Scientist: The target is an RCK N-terminal domain-containing protein from Eubacteriales: MPLVGIIAKKRDIQAIKKELAEYEVEIIHLNKESLKNMKNIIFKDLIILEDINLQETEYSYMEEIISKAEYLILNSDIDFRVLKYIKLKKPIKTITFGFNPKSTITISSVKEDKILVCLQRNIENGDKEIIETQEKEIEITKDSNKKIYNKLVVFILKELHNL

The starting minibinder is: MYTAKEVLAAAVDYVFENLDKVLPDDIPLDGLAIQVEEDGDTITVTIILVLPDADPKDRVELEFTYTGDDVLDVKYEGLGEVEEFEIEL

Predicted structure:
């Protein structure tokens, strides 16, 4: 069961957990106050869904958490303030998502009842299987259309972990 | 005079604020490294953007060098190109 750390608002974490409730994945909410307690945890994925303002000691905790993760998963539409003081001596596998056309997963259209997402390169999942480039429609509802990033996170986790 | 921390932040800001220029062929990022070296008064930050292909030419490397001025000297190397320029701190 993959252990996934997500930097996001509590409301977004609750929405993501709800959509993944029947699947074997453990979602941990990461915020400024919890990082010290999480520095020794090995996450399979670390997802940065939103910016977070960190002080000097908190950057060292974040650096340790990121360095131990297998995947760093970034919202490409945010300011990457969390990375500004982070050293990553060895390359970490990185997946980006958002509206930026250079993202690994990009949003190509948004309609009232669906979004079209595009996986723009092959990626390797947790079992070292290749997930090939693809386009996929993701159903949304009126209540969820303003939380498109949460839908992308759910999509990525399902693909990456064969959920 | 800028610290290694301030130089690092400026380098990271440049790369991610200019990702469309740094990755000119719409090639998505596959991996990331951020390296810092201090040698006397010289601070070097190297940001490596790993591309999906195993070919060594398919990584983008930006080396930011601070020697005490209000600028960073930048060496870009990737996709068969080498460029040198400056950015303001």
């Amino acid at each position: 069961m993959p252990l996934v750390g997500i930097i996001a608002k509590k409301r977004d974490i609750q929405a993501i957990k709800k959509e993944l409730a029947e699947y074997e994945v453990e979602i941990i909410h990461l915020n400024k106050e919890s990082l010290k307690n999480m520095k020794n945890i090995i996450f399979k994925d670390l997802i940065i869904l939103e910016d977070i303002n960190l002080q000097e000691t908190e950057y060292s905790y974040m650096e340790e958490i990121i360095s131990k993760a297998e995947y760093l998963i970034l919202n490409s539409d945010i300011d990457f303030r969390v990375l500004k003081y982070i050293k990553l001596k060895k390359p970490i596998k990185t997946i980006t998502f958002g509206f930026n056309p250079k993202s690994t997963i990009t949003i190509s259209s948004v309609k009232e009842d669906k979004i079209l997402v595009c996986l723009q390169r092959n990626i390797e999942n947790g079992d070292k299987e290749i997930i090939e480039t693809q386009e996929k429609e993701i159903e949304i509802t009126k209540d969820s259309n303003k939380k498109i990033y949460n839908k992308l996170v759910v999509f990525i986790l399902k693909e990456l972990h064969n959920l | 005079m800028y610290t290694a921390k301030e130089v690092l932040a400026a380098a990271v800001d440049y790369v991610f604020e200019n990702l469309d220029k740094v990755l000119p062929d719409d090639i998505p990022l596959d991996g990331l490294a951020i390296q810092v070296e201090e040698d006397g008064d010289t601070i070097t930050v190297t940001i490596i953007l790993v591309l999906p292909d195993a070919d060594p030419k398919d990584r983008v490397e930006l080396e930011f060098t601070y020697t005490g001025d209000d600028v960073l000297d930048v060496k870009y190397e990737g996709l068969g190109e080498v460029e040198e320029f400056e950015i303001e701190l």

All structures and binding outcomes here are computed, not measured.

Would L8Q/I27Y make the binder better?

Colleague: Probably, by a large margin, so this becomes the working design. In the binder's first helix, Leu8 rests against target Lys84 and Tyr85, whereas Gln8 hydrogen-bonds to the backbone of target Leu83, Lys84 and Ile86. Satisfying that helix end may explain the gain, though Tyr27, a loop residue without lasting contact, could contribute.

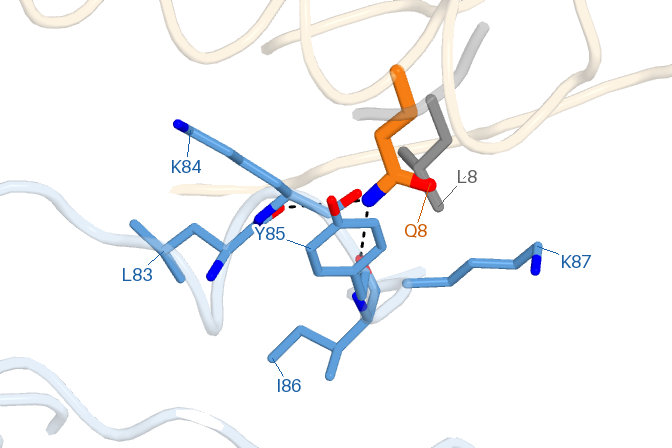
L8Q beside target Leu83 to Lys87, with the old side chain gray, the new orange and target residues blue. Here and below, any dashes link polar atoms that lie close in one sampled model; the text follows the consensus of the predictions, so the two can differ.

Scientist: If the working design acquires D30S/L32Q, which way does binding move?

Colleague: Most likely far downward, with no reliable pose. Both swaps sit in the binder's first strand, which pairs with target Ile92 and Thr94. Asp30's salt bridge to target Arg121 and Leu32's greasy contact with target Leu83 and Leu88 are both plausible losses.

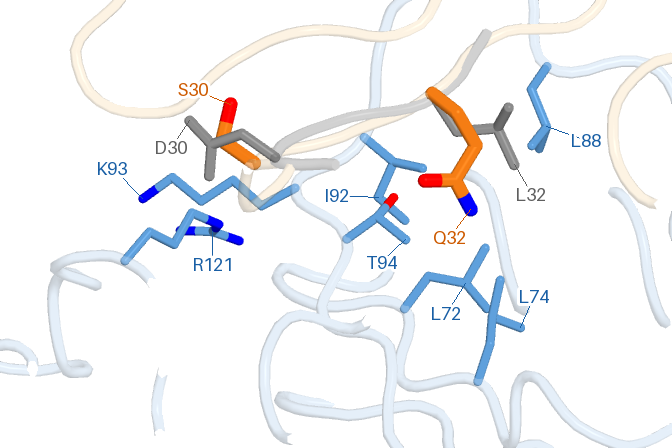
D30S/L32Q overlaid on the earlier pose, near target Leu88, Ile92 and Arg121.

Scientist: Is L23F/P28K/A33L predicted to be an improvement?

Colleague: No, a large step backward. In the binder's loop, Phe23 keeps a backbone bond to target Lys102, which Lys28 now also touches. Leu33 adds target Lys89, but binder Val50 leaves target Pro91, perhaps crowded out.

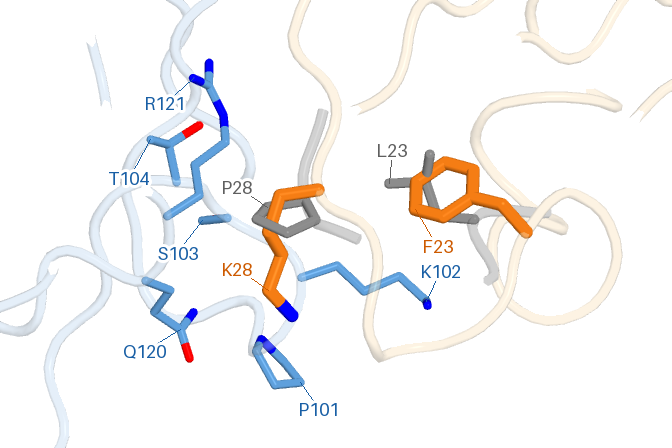
L23F and P28K near target Lys102, Gln120 and Arg121.

Scientist: What is the net effect of L29V/A33L/I34V?

Colleague: A large predicted loss. Val29 drops Leu29's backbone bonds to target Thr104 and Arg121, and Leu33 finds no new partner. Val34 keeps its strand pairing but seems too short to pack against target Leu83 and Leu88.

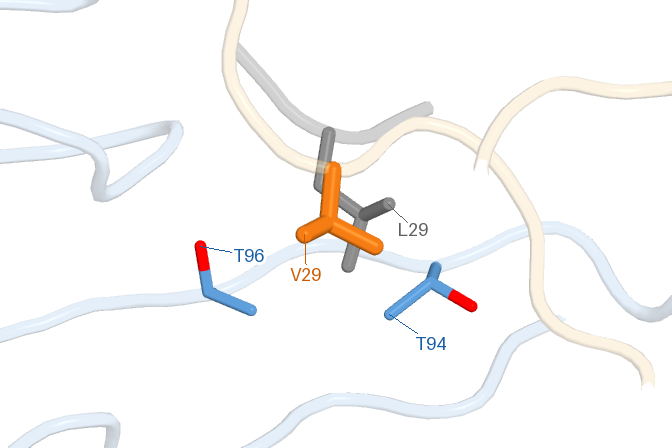
L29V beside target Thr94 and Thr96.

Scientist: Would D13N/L23M help?

Colleague: Probably not; it looks worse. Neutral Asn13 removes a like charge near target Asp79, but also the helix's salt bridge to target Lys84. The backbone bonds from binder positions 20 and 23 to target Lys102 go too.

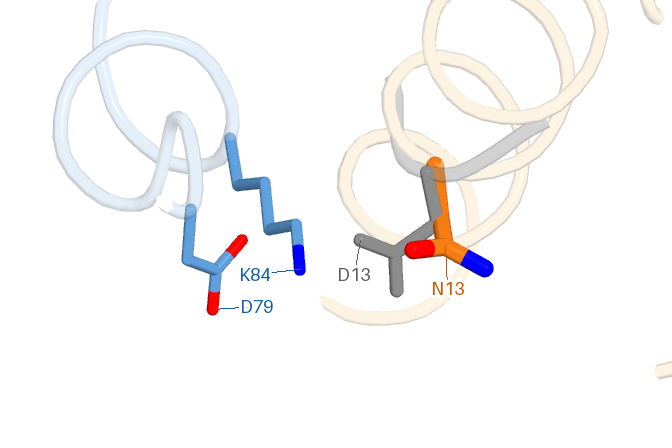
D13N near target Asp79 and Lys84.

Scientist: Where does binding go with A9W/L32M/V36G?

Colleague: Sharply downward, most likely, and the binder docks differently. Trp9 trades target Lys84 for the region around target Leu20, Met32 moves to target Ile28 and Ile41, and Gly36 loses target Lys87. Extra helix bulk or weaker strand packing could be responsible.

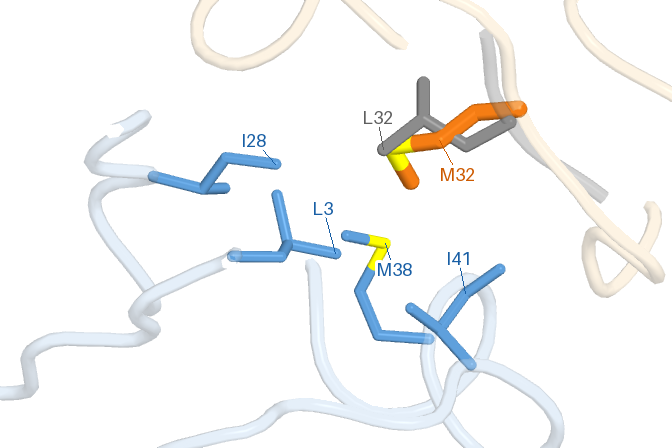
L32M near target Ile28 and Ile41, with the old binder overlaid on the new pose.

Scientist: Does L19A/V50F/P52D improve on the working design?

Colleague: No, it is predicted to be much worse. Ala19, like Leu19, only grazes the target, and Phe50 in the second strand still meets target Pro91. Asp52 loses proline's contact with target Arg121, and neighboring binder Asp53 approaches target Glu124, a possible repulsion.

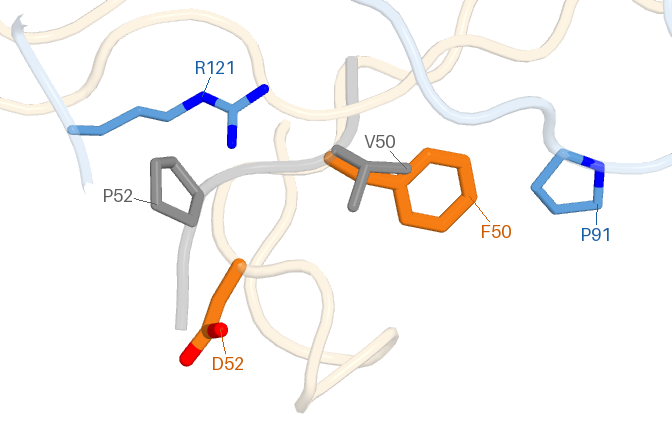
V50F and P52D near target Pro91 and Arg121.

Scientist: What is the net effect of Q8S/F16K/G31F?

Colleague: A heavy predicted loss, with no dependable pose. Serine may be too short for Gln8's hydrogen bonds, and lysine puts charge where Phe16 covers target Phe80 and Leu83. Phe31 adds bulk where glycine skims the target's strand.

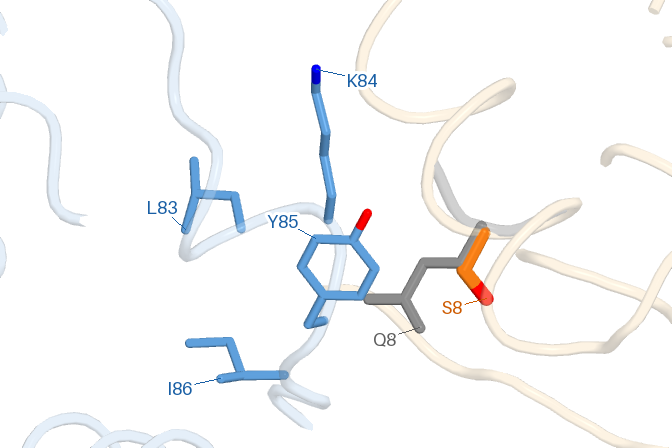
Q8S overlaid on the earlier pose, beside target Leu83 to Ile86.

Scientist: Would L29Y/G31H make it better?

Colleague: Probably not; it looks unchanged. Tyr29 keeps target Thr94 and Arg121, while His31 gains packing against target Pro91, Ile92 and Lys93. Lost backbone bonds to target Thr94, Lys102 and Thr104 may offset that.

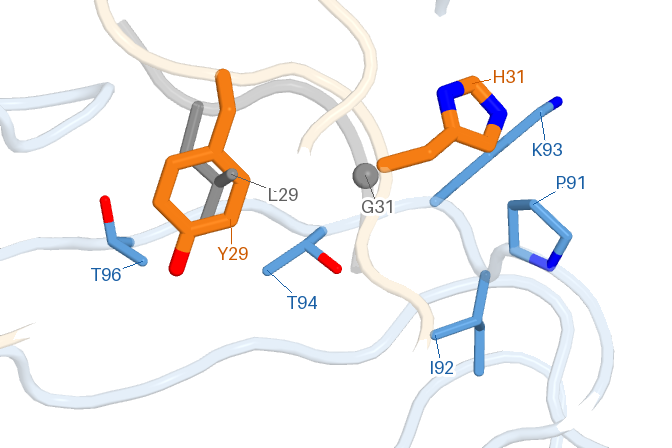
L29Y/G31H along target Pro91 to Thr96.

Scientist: Which direction does Q8V/L29Y/G31Q take binding?

Colleague: Steeply downward, most likely, and no pose is convincing. Valine's side chain cannot make Gln8's hydrogen bonds. Since Tyr29 is tolerated alongside His31, suspicion falls on Val8 or Gln31.

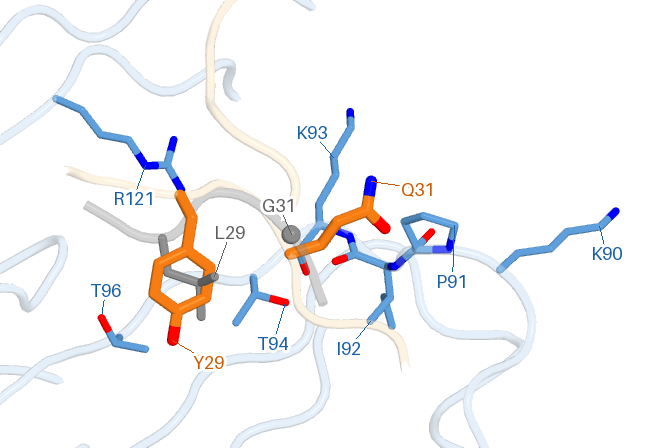
L29Y and G31Q overlaid on the earlier pose, near target Ile92, Thr94 and Arg121.

Scientist: Is A9L/D13N/L29M expected to be an improvement?

Colleague: No, roughly equal. Leu9 adds contact with target Tyr85, and Met29 reaches target Thr96. Asn13 gives up the salt bridge, and Gln8 loses its bonds to target Leu83 and Lys84. New packing may compensate, so those interactions seem negotiable.

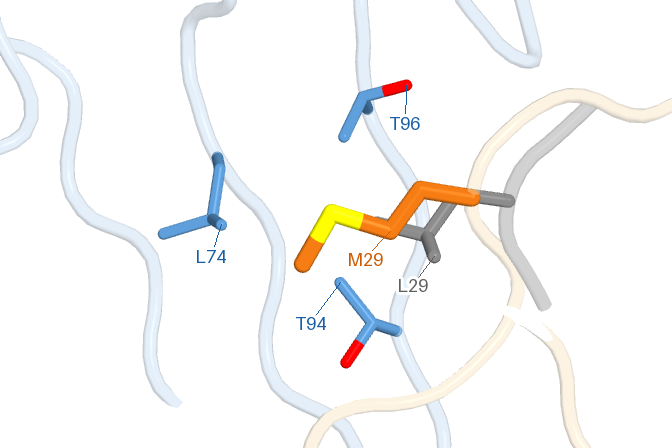
L29M near target Leu74, Thr94 and Thr96.

Scientist: What is the net effect of P28K/L29M/Y76R?

Colleague: A predicted gain, making this the working design. Lys28 adds target Lys102 to proline's partners, target Gln120 and Arg121. Met29 keeps only the backbone bond to Arg121, and Arg76, in the fourth strand, stays off the target. The backbone bonds to Lys102 shift from binder Asp20 and Leu23 to Asp25 and Tyr27. The loop may sit better, but no single swap can take the credit.

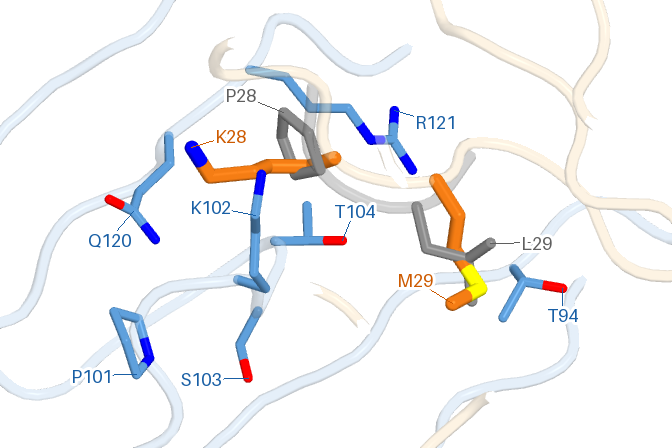
P28K and L29M near target Lys102, Gln120 and Arg121.

Scientist: Would M29T/A33F make the binder better?

Colleague: Probably not; it looks far worse. Thr29 hydrogen-bonds to target Thr96, Lys102 and Thr104, and Phe33 adds target Lys90. Yet binder Asp25 and Tyr27 release target Lys102, and binder Gln35 releases target Lys89. The new contacts may come at the cost of overall fit.

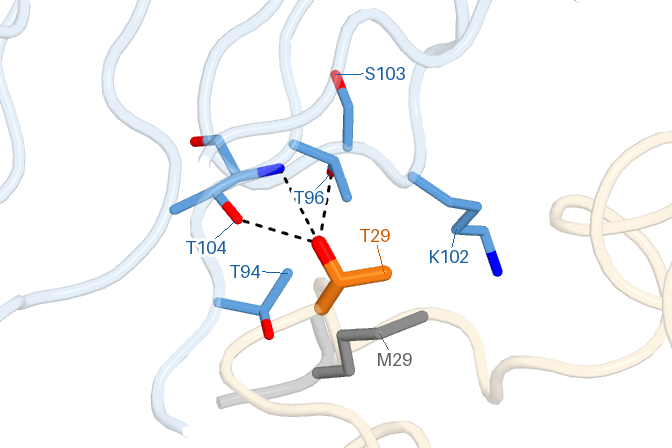
M29T near target Thr96, Lys102 and Thr104.

Scientist: Where does binding move with Q8N/L23M/L32P?

Colleague: Far downward, most likely, leaving the pose uncertain. Asparagine has less reach than Gln8, and Met23 replaces a leucine that hardly meets the target. Proline lacks a backbone NH, so it probably disrupts Leu32's pairing with target Ile92.

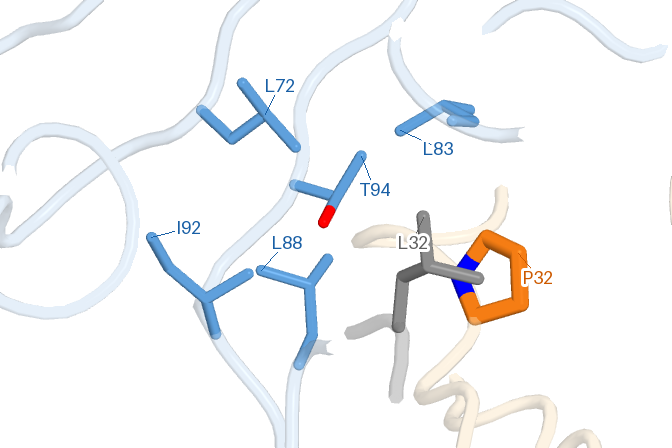
L32P overlaid on the earlier pose, near target Leu83, Leu88 and Ile92.

Scientist: Is F16K/G31S predicted to be an improvement?

Colleague: No, a major step backward, without a trustworthy pose. Ser31 is a small change beside the target's strand, where histidine can fit. Lys16 is the likelier cause, replacing an aromatic ring with a charge against hydrophobic target Phe80 and Leu83.

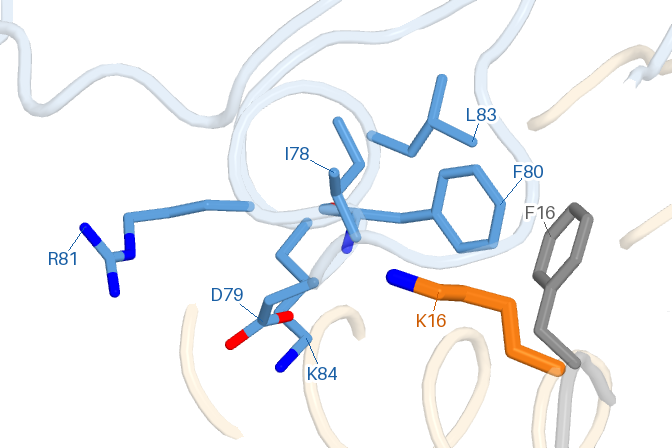
F16K overlaid on the earlier pose, near target Phe80 and Leu83.

Scientist: Which design comes out best?

Colleague: The one carrying L8Q/I27Y/P28K/L29M/Y76R, predicted to bind far better than the start: MYTAKEVQAAAVDYVFENLDKVLPDDYKMDGLAIQVEEDGDTITVTIILVLPDADPKDRVELEFTYTGDDVLDVKREGLGEVEEFEIEL

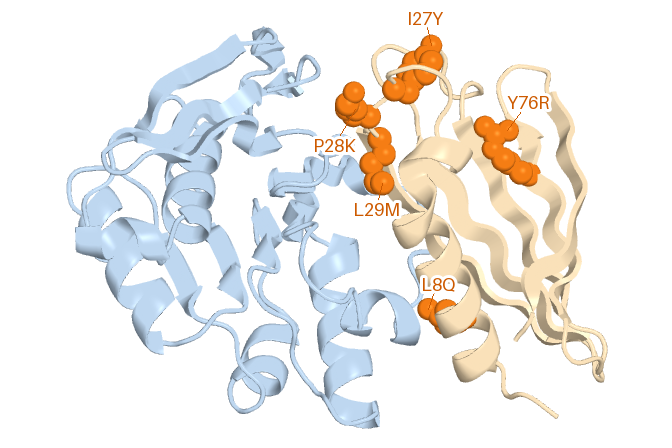
The final complex, with the target pale blue, the binder pale orange and changed side chains as orange spheres.

Scientist: What does this target want from a binder?

Colleague: The predictions favor a helix and a strand sharing the hydrophobic patch at target Phe80, Leu83 and Leu88, covered by binder Val12, Phe16, Leu32 and Ile34. Binder positions 30, 32 and 34 pair with the target's backbone, while Gln8 offers a long polar side chain to the target's helix end. Acidic Asp30 meets target Arg121, and the loop carrying Lys28 and Met29 lies against target Lys102 and Arg121.

They disfavor charge at binder position 16, polar residues or proline at 32, bulk at 33 and shorter side chains at 8 or 34. Those swaps all come with others, so each warning is an inference.